Biochemist: What is the target, and where does the binder sit?

Structural biologist: It is a DUF721 domain-containing protein from unclassified Acidobacteriota, possibly just one domain of it. The site is a mostly helical, largely hydrophobic surface with a few polar residues. The structures and binding effects we discuss all come from prediction, not from measurement.

Biochemist: The target sequence is: MERIDVTAPRAIVLALNRQPTTAGKVLFAWTLSAGAPLARAARASWHDGVLYLDPRTDTWRRELVRARPTLLGRLGGLLGPDAVRTIVITGTEDAR

The starting design, an 81-residue minibinder, is: SDEEKAKALILELELFEAKQRAEGMSREEAKRERLEIFRKGVRELGSLELVFVVAAVYLILFPDGLEEVSEVIEEAIRAAQ

The two are predicted to dock like this:
Amino acid sequence: MERIDVTAPRAIVLALNRQPTTAGKVLFAWTLSAGAPLARAARASWHDGVLYLDPRTDTWRRELVRARPTLLGRLGGLLGPDAVRTIVITGTEDAR
Amino acid sequence: SDEEKAKALILELELFEAKQRAEGMSREEAKRERLEIFRKGVRELGSLELVFVVAAVYLILFPDGLEEVSEVIEEAIRAAQ
């Protein structure tokens, strides 16, 4: 199931909301929001409210750019609005 | 260290994923065994941060493992209280 409307179990959502925002929590929520294929297709890191995604290919980069508004919405639902304020999508190894 | 334990757990899960493909394990056997590996490994971790990191990897390796992840995460949070 690649559609993001499949919600995480209520127990996971409650558990995430009770824990402080950390990089591990954000990376876990990212994987839930993106699903395995997309999560495998990009390296993810989080720092100071910004989720950085480094896609493996230009094709996956375009997919991430297309999906960005939806992913922000889902991450907001899992983590609250302040944990991931923005998503920065880098390109290939030359990206800045 | 906790980071070394987390890396070892991730490697064990990756090796299991490859093993189940090579050996043709039944779906039920594979789910039971990977959950045991994950649960045992998480109990050795002292940090929920690392538990979340390993859980993210688990979902990537085993896309049909959401219920398994939910169980282990709940156990880890209860143990930390």

The first substitution is E49V, in the binder's third helix. What happens?

Structural biologist: Computed binding goes down sharply. E49 hydrogen-bonds to the target's T22 and to the backbone of its G24. Valine still touches T22, but its side chain cannot form either bond, which probably explains the loss. The starting design remains the parent, the best so far and the basis for the next substitution.

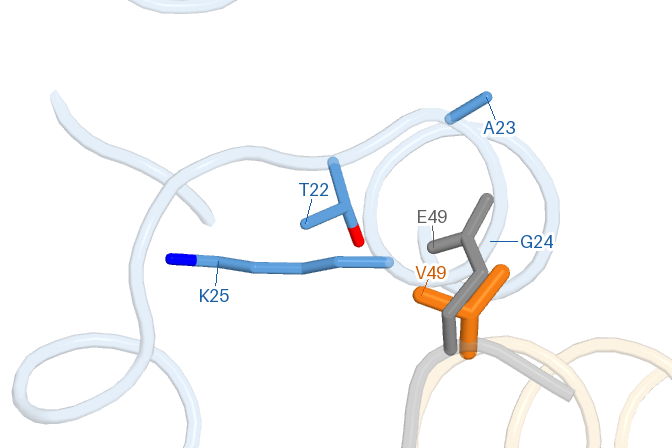
E49V near target T22 and G24, with the old side chain in gray, the new one in orange and target residues in blue. Throughout, dashed lines are the polar contacts of just the one model drawn; the text follows the consensus of the predictions, so the two can differ.

Biochemist: What about F52A, in the same helix?

Structural biologist: It is predicted to be severely damaging. The F52 ring lies against the target's L16, Q19, G24, K25 and F28. Alanine leaves only a methyl group to fill that space, and the binder can no longer be placed reliably on the target.

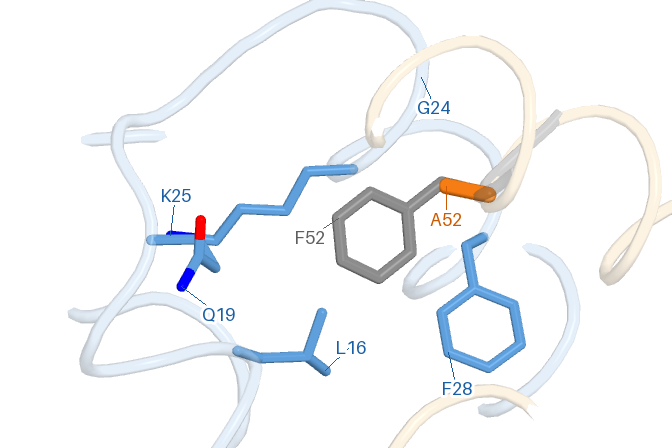
F52A laid onto the parent's pose, with target L16, Q19, G24, K25 and F28.

Biochemist: And E49D?

Structural biologist: That is expected to enhance affinity, and it becomes the parent. Aspartate keeps the hydrogen bonds to target T22 and the G24 backbone, and also nestles against T22. The shorter side chain may hold the same carboxylate more snugly, with less flexibility to lose on binding.

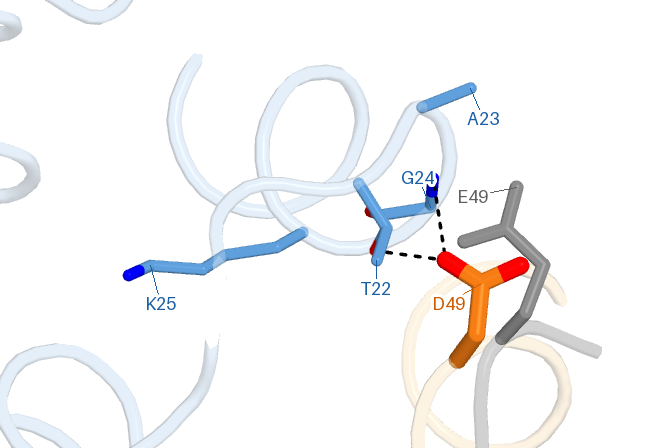
E49D beside target T22 and G24.

Biochemist: How does V57L do?

Structural biologist: It is predicted to be tolerated, with no real gain, so the parent stays. Although position 57 is in the third helix, neither valine nor leucine makes lasting contact with the target.

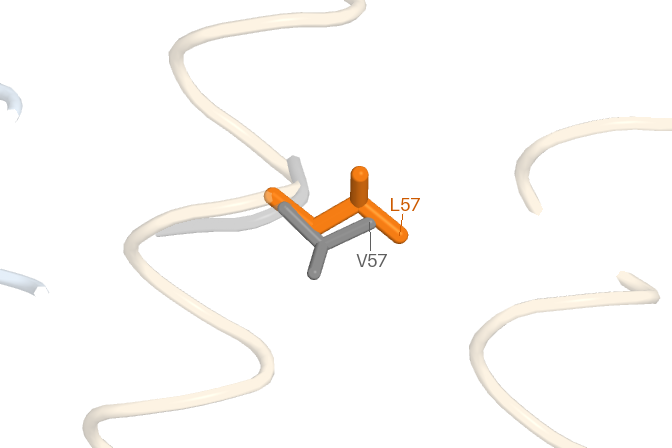
V57L, with no target residue close enough to be drawn.

Biochemist: What does L59I do?

Structural biologist: Computed binding hardly moves. In this parent, L59 rests on the target's F28 and L32, whereas isoleucine meets I4, F28 and T31. One set of greasy contacts seems to replace another of similar value, and leucine stays.

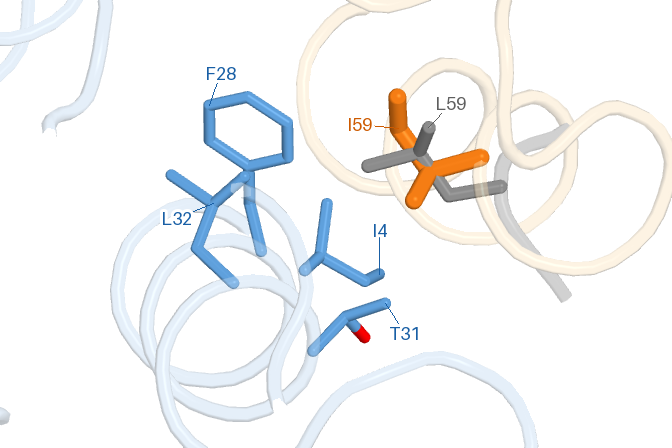
L59I among target I4, F28, T31 and L32.

Biochemist: And E74L, in the binder's fourth helix?

Structural biologist: This design scores above the parent and replaces it. E74 lies against the target's A11, while leucine only grazes A11 and A15, so the contacts don't explain the gain. Removing a charge beside a nonpolar surface might help, as might leucine's preference for helices.

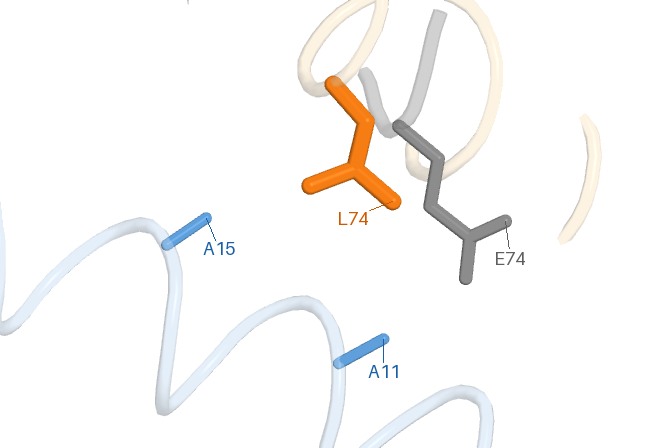
E74L near target A11 and A15.

Biochemist: Back in the third helix, what about V53R?

Structural biologist: It is predicted to be advantageous. Valine scarcely reaches the target's G24, but arginine settles against it. Glycine has no side chain, so a long neighbor can plausibly lie along its exposed backbone. No salt bridge appears. The parent now carries E49D+V53R+E74L.

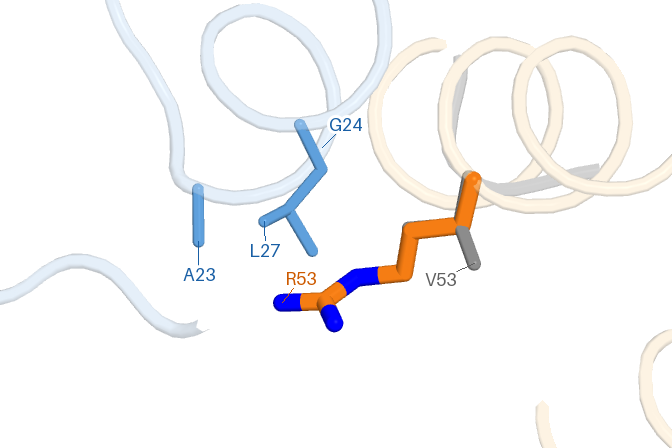
V53R beside target A23, G24 and L27.

Biochemist: How does L66F fare?

Structural biologist: It scores about level with the parent and is not kept. L66, in the fourth helix, touches the target's A8, and phenylalanine spreads over D5, A8, P9 and L32. Broader contact brings no predicted benefit here, perhaps because covering the charged D5 offsets the extra packing.

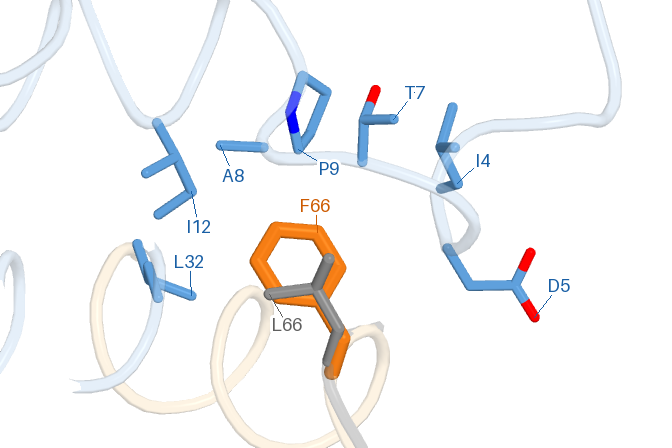
L66F with target D5, A8, P9 and L32.

Biochemist: What happens with R53S?

Structural biologist: Computed binding goes down. Arginine's close contact with target G24 fades to a glancing one with serine. Like the original valine, serine is probably too short to cover that spot.

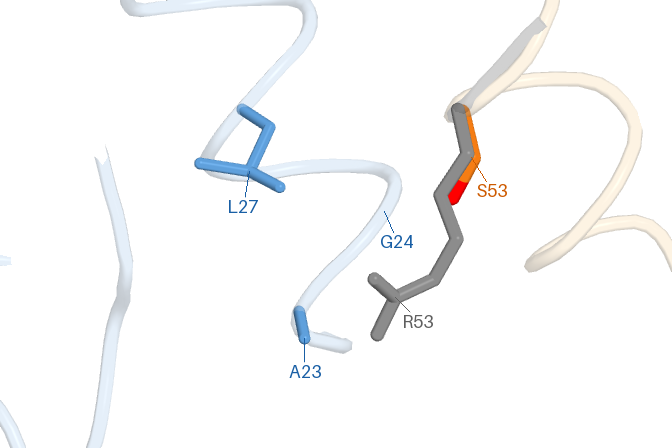
R53S near target A23, G24 and L27.

Biochemist: And R53E?

Structural biologist: It is expected to reduce affinity, so arginine stays. Glutamate is longer than serine, yet it too only brushes target G24. Arginine's reach fits all the results at this position, though its positive charge could also contribute.

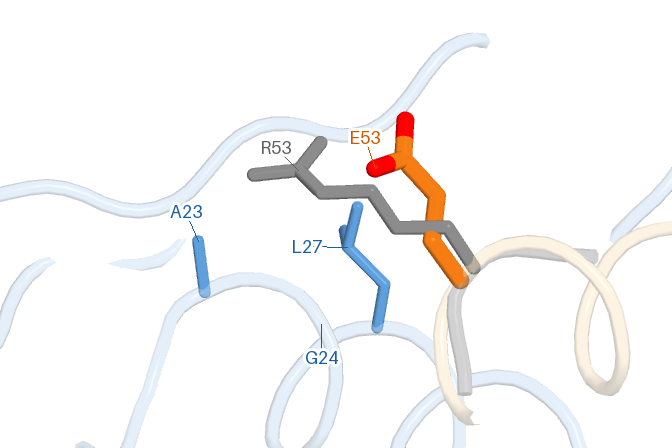
R53E near target A23, G24 and L27.

Biochemist: What about I60M, toward the end of the third helix?

Structural biologist: Predicted affinity is essentially unchanged, and the parent stands. Both residues lean on the target's A39 and R40 and make a backbone hydrogen bond with R40. That bond does not rely on the binder's side chain, and either hydrophobic residue appears to supply the packing.

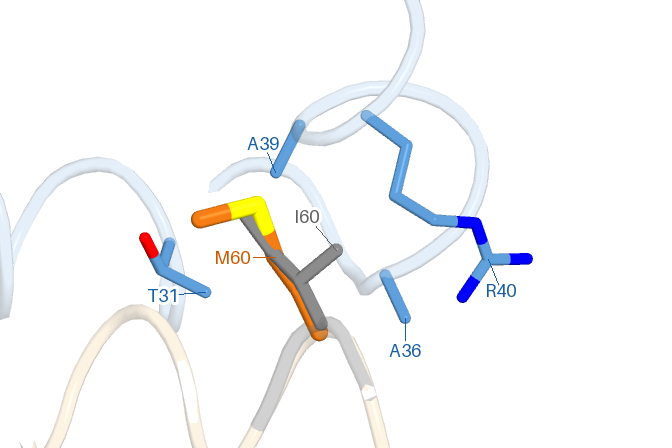
I60M beside target A39 and R40.

Biochemist: How about I73L, in the fourth helix?

Structural biologist: It is predicted to be tolerated but no better, so isoleucine remains. Both isomers sit against the target's I12 and F28, which suggests that this patch is not particular about where the side chain branches.

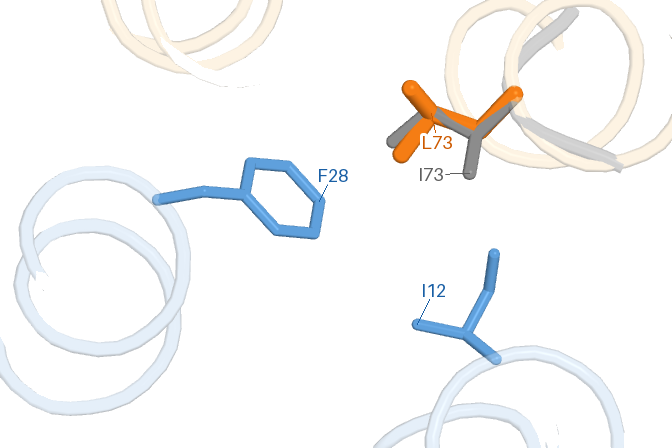
I73L against target I12 and F28.

Biochemist: What does A55I do in the third helix?

Structural biologist: It scores far below the parent. Alanine and isoleucine both contact the target's F28, but other contacts change: binder L48 picks up target Q19, and binder L59 loses target T31. Probably there is little room beside the F28 ring, and the bulkier, branched residue nudges the helix out of position.

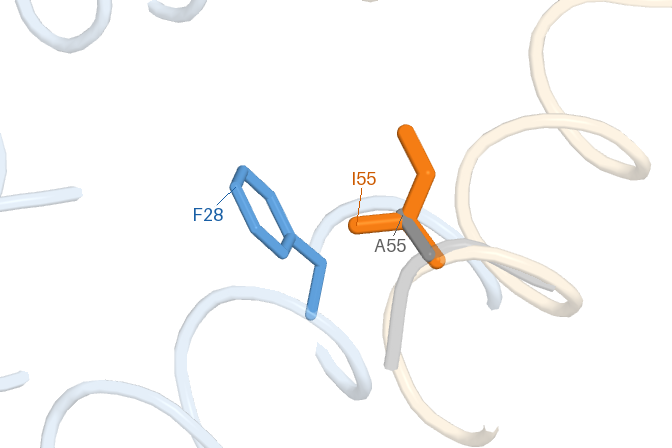
A55I against target F28.

Biochemist: And next door, A56S?

Structural biologist: Computed binding stays about the same, so alanine is retained. Serine preserves alanine's contact with target F28 and adds hydrogen bonds to T31 and the backbone of L27. Those bonds may only repay the cost of taking the hydroxyl out of water.

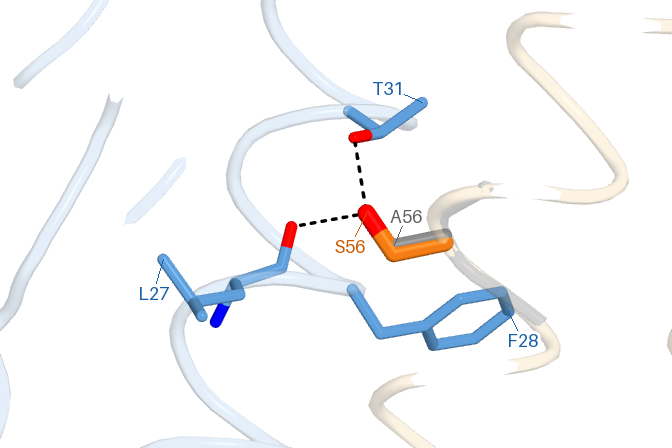
A56S with target L27, F28 and T31.

Biochemist: What is the prediction for F52R?

Structural biologist: It is expected to reduce affinity drastically. In this parent, F52 fits among the target's L16, G24, K25 and F28, while with arginine no dependable binding arrangement emerges. A flexible, charged side chain is likely a poor match for hydrophobic L16 and F28, especially with the positive K25 alongside.

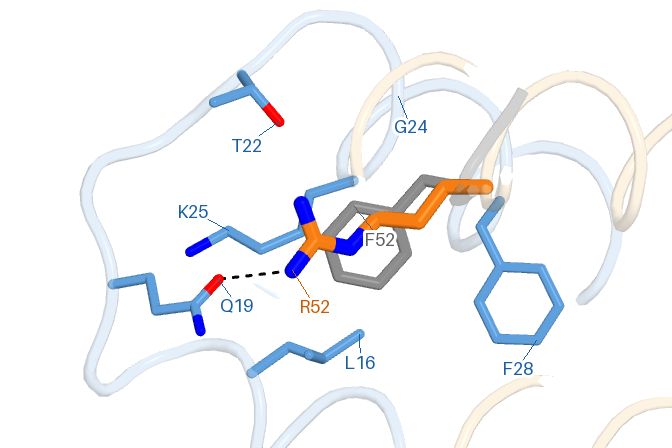
F52R amid target L16, G24, K25 and F28.

Biochemist: And F52I?

Structural biologist: Computed binding falls steeply, and phenylalanine stays. Isoleucine keeps target G24 and F28 but no longer reaches L16 or K25. Elsewhere, binder L59 loses target L32, and binder I77 loses target Q19. Taken with alanine and arginine, this suggests that neither hydrophobicity nor size is enough alone, and that the broad, flat ring helps seat the whole binder.

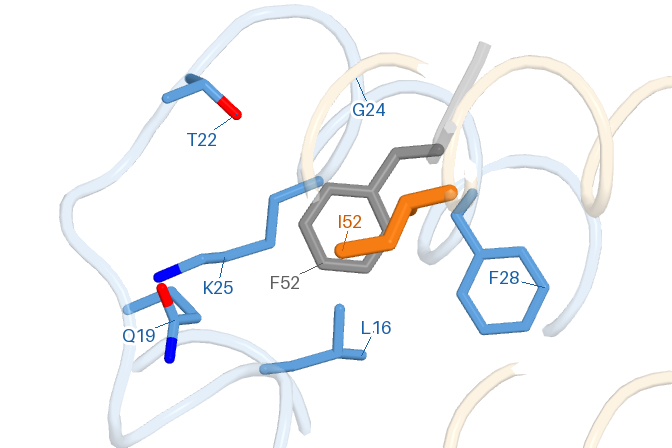
F52I amid target L16, G24, K25 and F28.

Biochemist: How does L59M compare?

Structural biologist: It scores roughly even with the parent and is not adopted. Here leucine contacts the target's F28, T31 and L32, while methionine retains only L32. The contacts don't explain why this costs so little, but the result agrees with L59I in suggesting some latitude among hydrophobic residues.

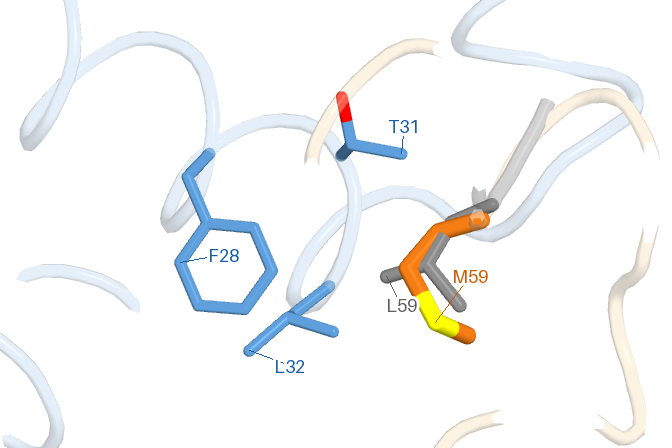
L59M near target F28, T31 and L32.

Biochemist: Which design is best overall?

Structural biologist: The one with E49D+V53R+E74L. Its computed binding is far above that of the starting design, and its interface is predicted with confidence.

Its sequence is: SDEEKAKALILELELFEAKQRAEGMSREEAKRERLEIFRKGVRELGSLDLVFRVAAVYLILFPDGLEEVSEVILEAIRAAQ

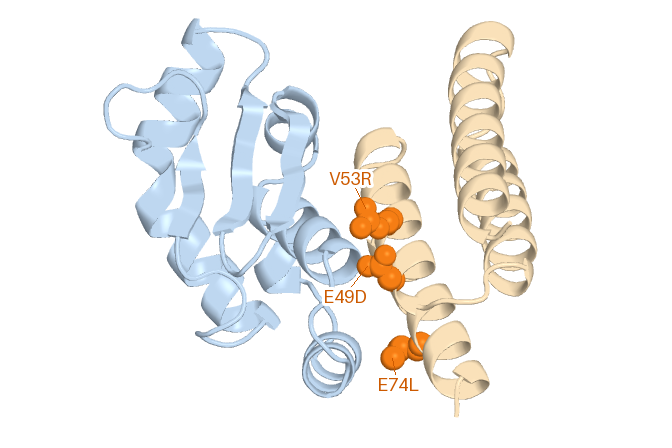
The whole final complex, with the target in pale blue, the binder in pale orange and the side chains of E49D+V53R+E74L as orange spheres.

Biochemist: So what does this target want from a binder?

Structural biologist: The predictions favor a helix laid across the target's F28, with phenylalanine at binder position 52 also reaching L16, G24 and K25. Nearby, they favor a hydrogen-bonding side chain at 49, aspartate over glutamate, to engage target T22 and the G24 backbone, and arginine at 53 to cover G24. Position 55 does best kept small, and 56 accepts alanine or serine.

Around that core, binder positions 59, 60, 66 and 73 contact the target with hydrophobic side chains and tolerate the similar replacements tried. Leucine is preferred to glutamate at 74, although it hardly meets the target. Binder P63, V69 and I77 complete the interface but are not varied.

The predictions argue against giving up the ring at 52, removing the hydrogen bonds at 49, crowding target F28 from 55, or putting serine or glutamate in place of arginine at 53. Extra contacts or hydrogen bonds, as at 66 and 56, do not by themselves raise predicted affinity.